Side-chain swaps in a minibinder against a WYL domain protein

The target is a WYL domain-containing protein from Halobacteria.

Target sequence: MTAASREIVASERVHEQYVLDVQITRYVPDGETEPRYRFDAPEHTDIAFDDPEMATLYADIYFAVNGFVEAGTGDRGVPPEVMQAGKDTLAAYLVTQTSINWVASFYGAEPTRIERYISWVREKAEEIRTQVEKSN

Starting binder: QDDDDDDDEDALVITLPDGESYVFEYDPDDPEDVAVVGKIMQLLIEYAQKNGKLPDGAIRLLDPGEADKKLPKISPEEALQKILALLQ

Predicted structure:
């Protein structure tokens, strides 16, 4: 039952609440003054970001591909759901793990192309979240 | 033309430091191919987090509208081994 016991942080608060028990939690690690942003989802391994925009993008990717179990580290690599979803989704995922400039170089493209891919993923995620709300 | 993302053209090019280039294609509907390519991407992510740049030898996605040459093809598993050797 360890996944349900998060006993460490009195200073945590919800930064963004989504449908399906998905949220972004803002916290300040012990001994630091700058906040971090943790992506929380059922059965998903914790992952945290310094930039709240990257946490939000990660959540958008999660919804755009109908969820995945792991953050894409360790033995499994990049989630299969991301790999199967096409170039725009993969680009967005890689941005959350590296930087927009690295991904632009990897794609042989200008950063504005990568920004456009990100905007398409965000639009898809919003459509999916809206459909979930209506289906309930 | 109904190719919105050209999944049949999902290919990576690796170039070794001595100038040799290879292309590998993977089937996004084949779970084994997806798993191997996912590991390749994770190795590149780890490299980028440490170094801020692509590895020497220029690993990149093939531009679907810009394929200029017929490069030798290798399997995703062969590509993984070459990338492991390139990265240490």
């Amino acid at each position: 039952m360890t996944a349900a016991s998060r006993e460490i942080v009195a200073s945590e608060r919800v930064h963004e609440q989504y449908v399906l028990d998905v949220q972004i939690t803002r916290y300040v690690p012990d001994g630091e003054t700058e906040p971090r942003y943790r992506f929380d989802a059922p059965e998903h391994t914790d992952i945290a970001f310094d930039d709240p925009e990257m946490a939000t993008l990660y959540a958008d990717i999660y919804f755009a591909v109908n969820g995945f179990v792991e953050a894409g580290t360790g033995d499994r690599g990049v989630p299969p759901e991301v790999m199967q979803a096409g170039k725009d989704t993969l680009a967005a995922y890689l941005v959350t793990q590296t930087s927009i400039n690295w991904v632009a170089s990897f794609y042989g493209a200008e950063p504005t192309r990568i920004e456009r891919y990100i905007s398409w993923v965000r639009e898809k995620a919003e459509e999916i979240r809206t459909q979930v709300e209506k289906s309930n | 033309q109904d190719d919105d993302d050209d999944d049949d053209e999902d290919a990576l090019v690796i170039t070794l430091p001595d100038g040799e280039s290879y292309v590998f294609e993977y089937d996004p509907d084949d779970p084994e191919d997806v798993a191997v390519v996912g590991k390749i991407m994770q190795l590149l992510i780890e490299y980028a987090q440490k170094n801020g740049k692509l590895p020497d030898g220029a690993i990149r996605l093939l531009d679907p509208g810009e394929a200029d040459k017929k490069l030798p093809k290798i399997s995703p598993e062969e590509a993984l081994q070459k990338i492991l050797a390139l990265l240490q």

All structures and binding changes here are computed predictions, not lab measurements.

The first design is Q42Y+I45V+R60V. On the binder's first helix, Gln42 rests against target Gly77, and Ile45 against target Leu94, Gln97 and Thr98. Arg60, on its third strand, grazes target Phe106. The design ranks far worse than the start, which remains the working design. No reliable complex is predicted, so contacts cannot show which swap is responsible.

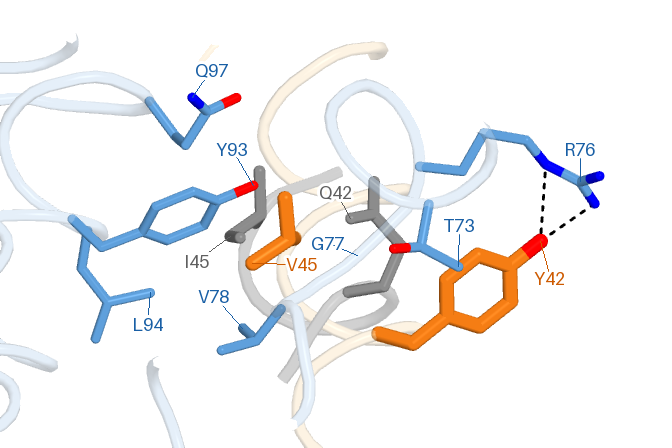
I45V and Q42Y near target Gly77, Leu94 and Gln97, with old side chains in gray, new ones in orange and target residues in blue. Each close-up shows one of several predicted models, with close polar atoms joined by dashes; the text follows the consensus of the predictions, so the two can differ.

I59A shortens a third-strand isoleucine that lies against target Phe106. Predicted affinity decreases, and the swap is dropped. Alanine hardly reaches the ring, and binder Met41 loses contact with target Val78. A lone methyl group may be too small to support the packing around this strand.

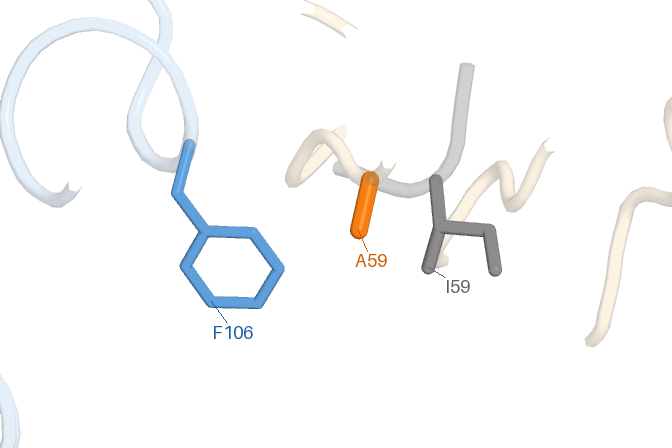
I59A beside target Phe106.

K39W+M41W+Q42W puts three tryptophans on the first helix. Binder Lys39 skims target Asp75, Arg76 and Gly77, binder Gln42 meets that same glycine, and binder Met41 sits among target Val78, Met83 and Phe106. The combination is predicted to be severely damaging and is discarded. It yields no trustworthy pose. Crowding by the large rings is plausible, but no single swap can be blamed.

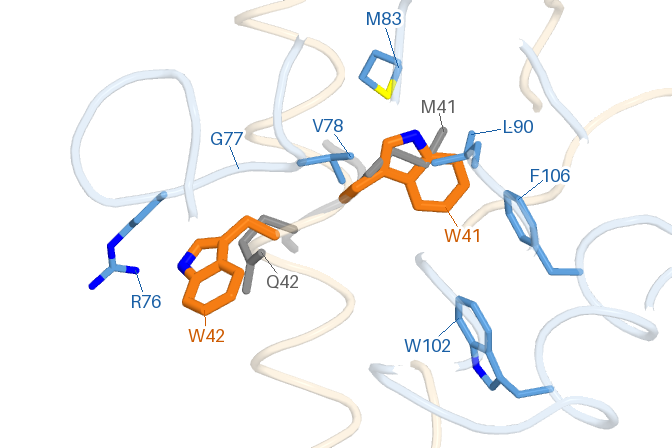
M41W and Q42W with target Gly77, Val78, Met83 and Phe106.

In M41L+A48Y+K53P, binder Met41 changes along with Ala48, which contacts target Thr98 and Trp102, and the loop residue Lys53, whose backbone hydrogen-bonds to target Trp102. This design underperforms badly in silico, so the start stays in place. With no dependable complex to inspect, the cause is open. Tyrosine needs far more room than alanine and proline restricts the backbone, and either could matter.

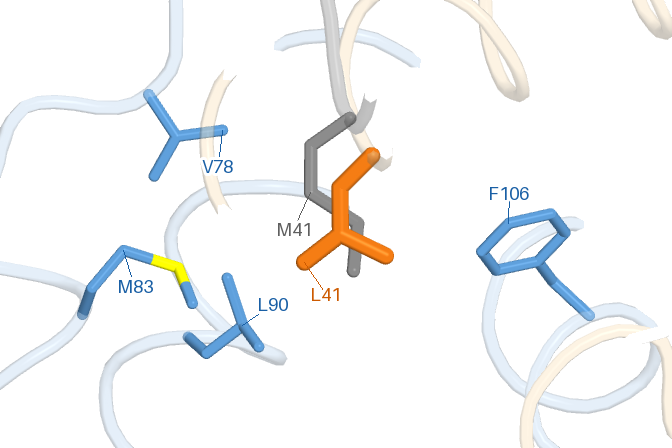
M41L among target Val78, Met83, Leu90 and Phe106.

Next is F24H+Q49R+I59V. Binder Phe24, on the second strand, has no lasting target contact. Binder Gln49, on the first helix, hydrogen-bonds to the backbone of target Gln97, and binder Ile59 leans on target Phe106. The design ranks better and becomes the working design.

Binder Arg49 keeps the backbone bond and adds another hydrogen bond to target Gln97, while binder Val59 only brushes target Phe106. Elsewhere, binder Asp8 forms a salt bridge with target Lys87, and binder Met41 reaches target Leu90. Arginine's length and multiple hydrogen-bond donors offer a plausible explanation, but the three swaps arrive together and share the credit.

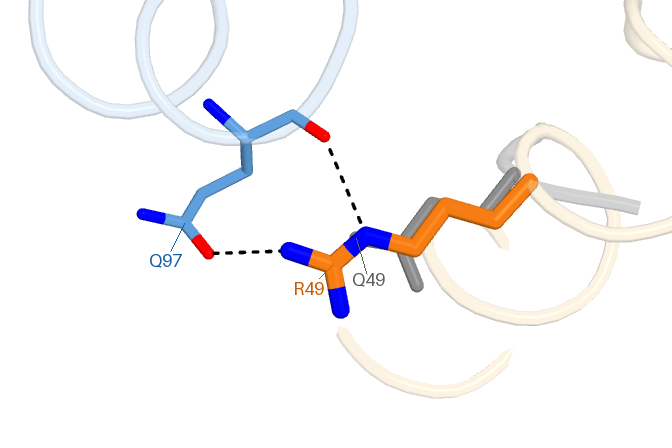
Q49R beside target Gln97.

V59A+R60V+L61S rewrites part of the third strand. Binder Val59 is at the edge of target Phe106, and binder Arg60 now rests on it. Binder Leu61 lies against target Phe106 and Tyr107 and shares a backbone-to-backbone hydrogen bond with the former. Predicted affinity decreases sharply, and nothing is kept.

The binder shifts on the target. Its Val60 still contacts target Phe106, but its Ala59 has no steady partner and its Ser61 loses both the close packing and the hydrogen bond. Binder Leu62 moves onto the two aromatic rings, apparently without making up the loss. The smaller side chains may no longer hold the strand in position.

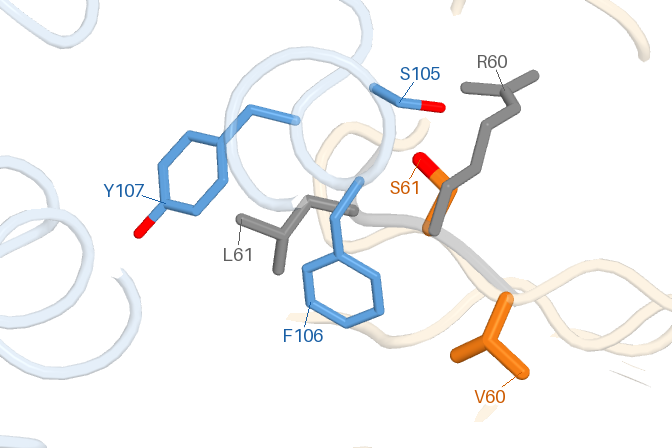
L61S and R60V with target Ser105, Phe106 and Tyr107.

M41L now comes alone, replacing a methionine that touches target Val78, Met83, Leu90 and Phe106. The swap is predicted to be tolerated, ranking about the same, and the working design keeps methionine. Leucine reaches the same hydrophobic partners, which suggests that the earlier trouble with M41L+A48Y+K53P involves the other swaps. The salt bridge from binder Asp8 and the contacts of binder Leu44 and Ala48 with target Trp102 also disappear, so losing these need not be costly.

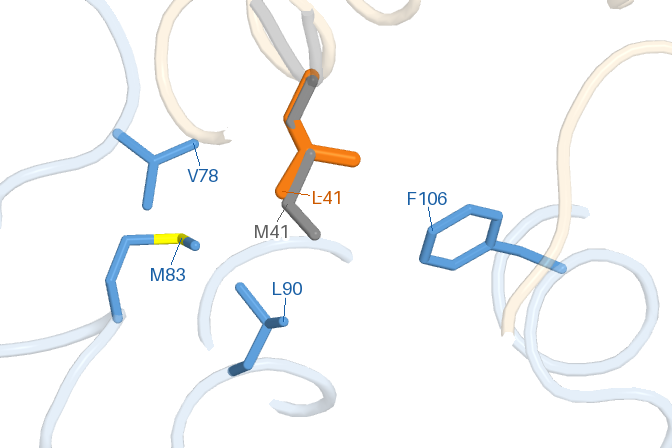
M41L surrounded by target Val78, Met83, Leu90 and Phe106.

L44F puts a ring in place of a first-helix leucine that contacts target Trp102 and Phe106. It is predicted to destabilize the complex strongly, and leucine stays. Binder Phe44 retains target Trp102 but loses Phe106, and binder Ala48 comes off that tryptophan. Closer contact between binder Val59 and target Phe106 does not compensate. A flat, rigid ring probably fits this space less well than a branched chain, even though its neighbors are aromatic.

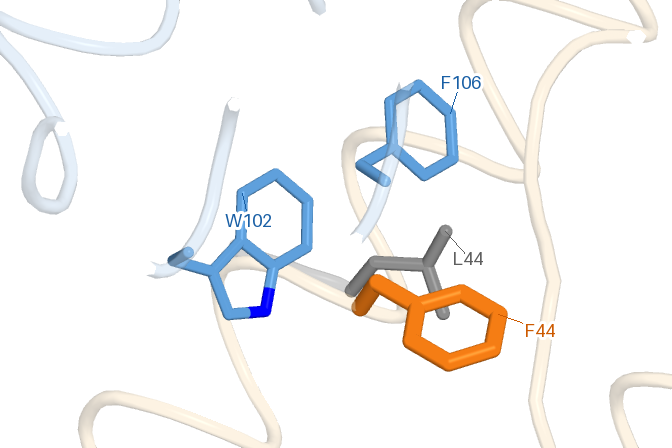
L44F next to target Trp102 and Phe106.

P28A+V37T+I45L spans a loop and the first helix. The backbone of binder Pro28 hydrogen-bonds to target Gln84, binder Val37 touches target Met83, and binder Ile45 sits against target Leu94, Gln97 and Thr98. The design ranks worse and is set aside.

Binder Ala28 and Thr37 keep the old partners, while Leu45 trades target Thr98 for Trp102. Binder Arg49 loses its bond to the backbone of target Gln97, and binder Met41 leaves target Met83. Leucine's different branching may reseat the helix, though a polar threonine beside the target's methionine could also contribute.

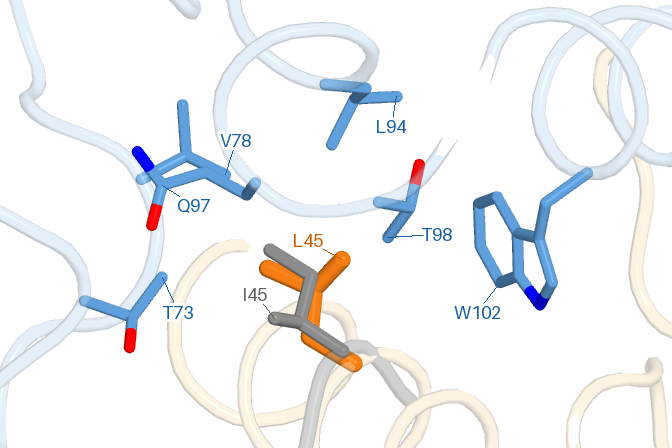
I45L with target Leu94, Gln97, Thr98 and Trp102.

V34I+M41T+L61E alters three hydrophobic binder residues. Val34, on the first helix, contacts target Pro80 and Met83, Met41 occupies the patch around target Met83 and Leu90, and Leu61 covers target Phe106 and Tyr107. Predicted affinity decreases steeply, leaving the working design unchanged. No convincing pose emerges. Placing polar or charged groups at two greasy sites is a likely cause, though the effects cannot be separated here.

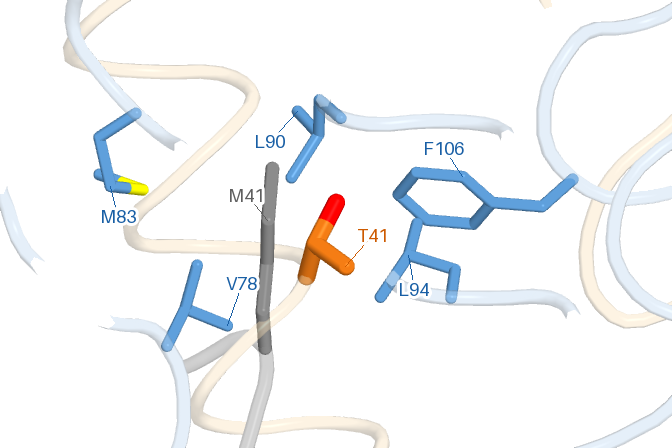
M41T among target Val78, Met83, Leu90, Leu94 and Phe106.

D63E lengthens a binder loop aspartate that only skims target Tyr107 and Gly108. The ranking is essentially unchanged, and aspartate is retained. Glutamate makes the same marginal contacts with the same charge, so the extra methylene seems to offer little.

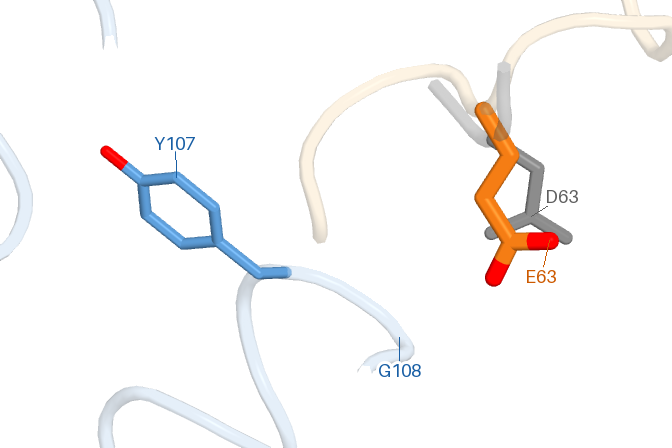
D63E near target Tyr107 and Gly108.

Y26N+I45M+V59E follows. Binder Tyr26, in a loop, lightly touches target Met83, binder Val59 grazes target Phe106, and binder Ile45 has its usual target partners, Leu94, Gln97 and Thr98. The design underperforms by a wide margin in silico and is dropped.

The pose moves, with binder Asn26 making no steady contact and binder Met45 missing target Thr98. The hydrogen bond from binder Pro28 to target Gln84 also goes. Binder Glu59 sits at the edge of target Phe106, probably a poor place for a charge, but any of the three swaps could contribute.

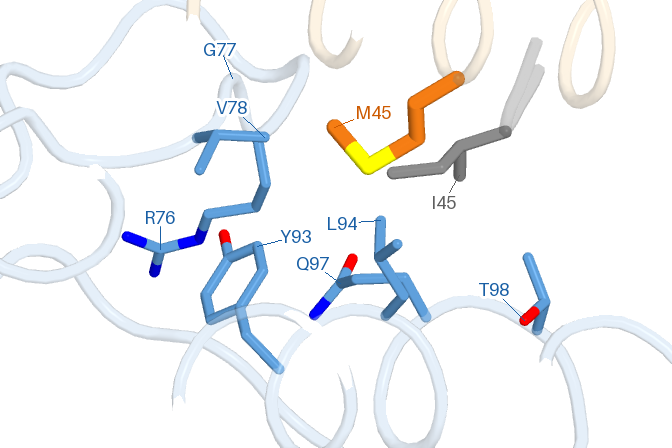
I45M with target Val78, Leu94, Gln97 and Thr98.

L61E by itself replaces the strand leucine that covers target Phe106 and Tyr107 and bonds to the Phe106 backbone. It is predicted to be highly damaging and is not adopted. There is no reliable pose to examine, but burying a carboxylate against aromatic rings would be expected to cost hydration while giving up hydrophobic packing. This swap alone could account for the result of V34I+M41T+L61E, although that does not clear the other two.

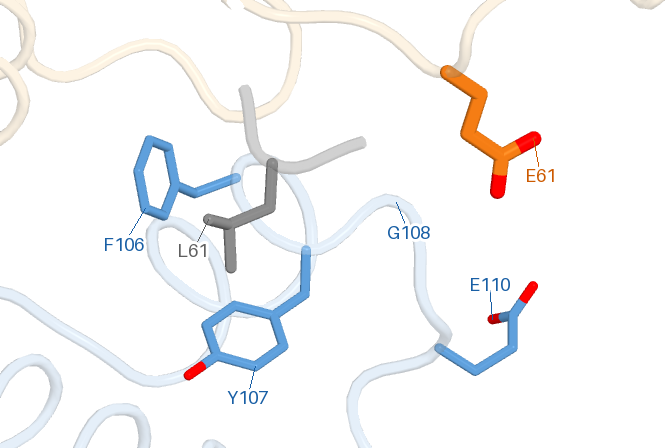
L61E, laid onto the earlier design's pose, near target Phe106, Tyr107, Gly108 and Glu110.

R49Y exchanges the first-helix arginine that hydrogen-bonds to target Gln97. The design ranks far worse, so arginine stays. Tyrosine finds no lasting partner, binder Ile45 loses target Thr98, and binder Pro28 loses its bond to target Gln84. Glutamine and arginine both reach the target backbone from here, which suggests that the site suits a flexible hydrogen-bond donor better than a hydroxyl on a stiff ring.

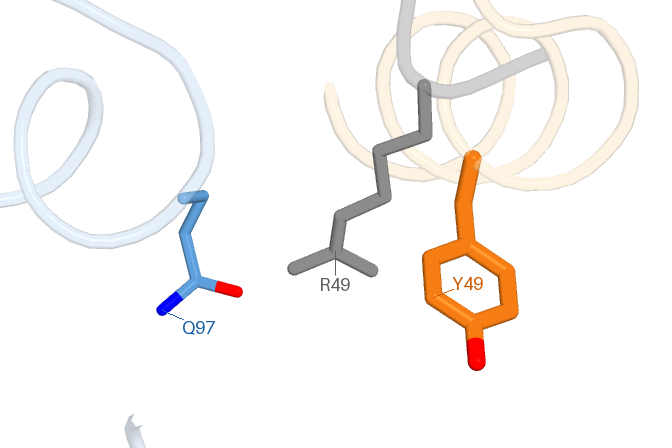
R49Y beside target Gln97.

P28R changes the loop proline whose backbone hydrogen-bonds to target Gln84. Predicted affinity increases, and the swap joins the working design. Arginine preserves that bond and also lies against the glutamine, so added contact surface is a likely reason. Alanine makes similar contacts in the lower-ranked P28A+V37T+I45L, where the accompanying swaps may mask any benefit.

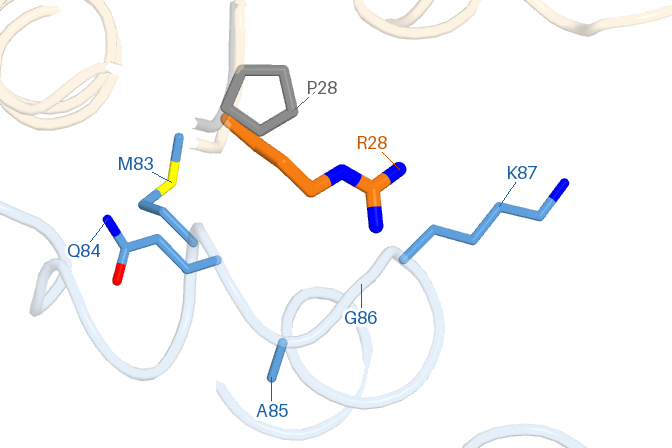
P28R with target Met83, Gln84, Gly86 and Lys87.

R60Q replaces the third-strand arginine resting on target Phe106 with a shorter, neutral residue. It is predicted to be advantageous and is carried forward. Binder Gln60 keeps that contact and adds a hydrogen bond to the backbone of target Ser105, which probably helps secure the strand. Farther away, binder Tyr26 bonds to the backbone of target Met83, binder Asp10 meets target Lys87, and binder Val34 reaches target Gln84, so the gain may be spread across the interface.

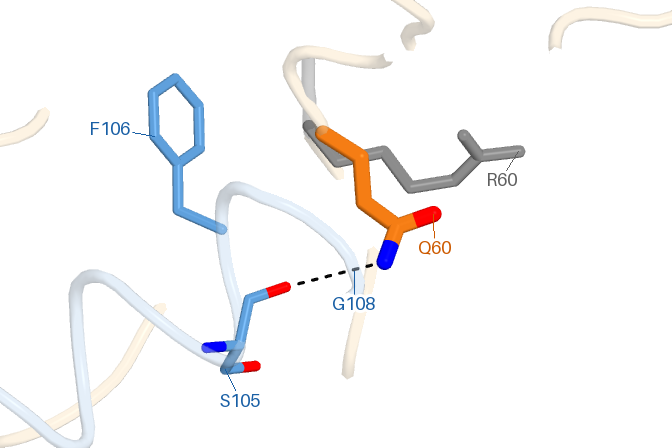
R60Q near target Ser105, Phe106 and Gly108.

The best design overall carries F24H+P28R+Q49R+I59V+R60Q. It ranks far better than the start, and its interface is predicted with confidence.

Final binder: QDDDDDDDEDALVITLPDGESYVHEYDRDDPEDVAVVGKIMQLLIEYARKNGKLPDGAVQLLDPGEADKKLPKISPEEALQKILALLQ

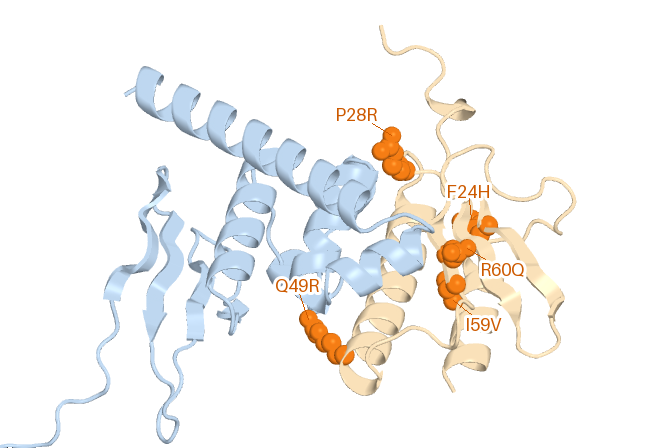
The whole final complex, with the target in pale blue, the binder in pale orange and side chains that differ from the start as orange spheres.

For this target, the predictions favor a closely fitted hydrophobic center. Binder Leu12, Met41, Leu44, Leu54 and Leu61 gather around target Phe106, and single swaps give the clearest support for leucine at 44 and 61. Position 41 accepts methionine or leucine. The best design also keeps binder Val34 and Val37 on target Met83, binder Ile45 on target Leu94 and Thr98, and binder Ala48 on target Trp102, though these positions are only varied in combinations. Binder position 59 appears to suit valine or isoleucine.

Around that center, the predictions favor flexible polar side chains on the binder: arginine at 49 bonding to target Gln97, glutamine at 60 bonding to the backbone of target Ser105, and arginine at 28 lying against target Gln84. They disfavor phenylalanine at 44, tyrosine at 49, alanine at 59 and glutamate at 61, along with combinations that load the first helix with bulky rings or make the hydrophobic center polar.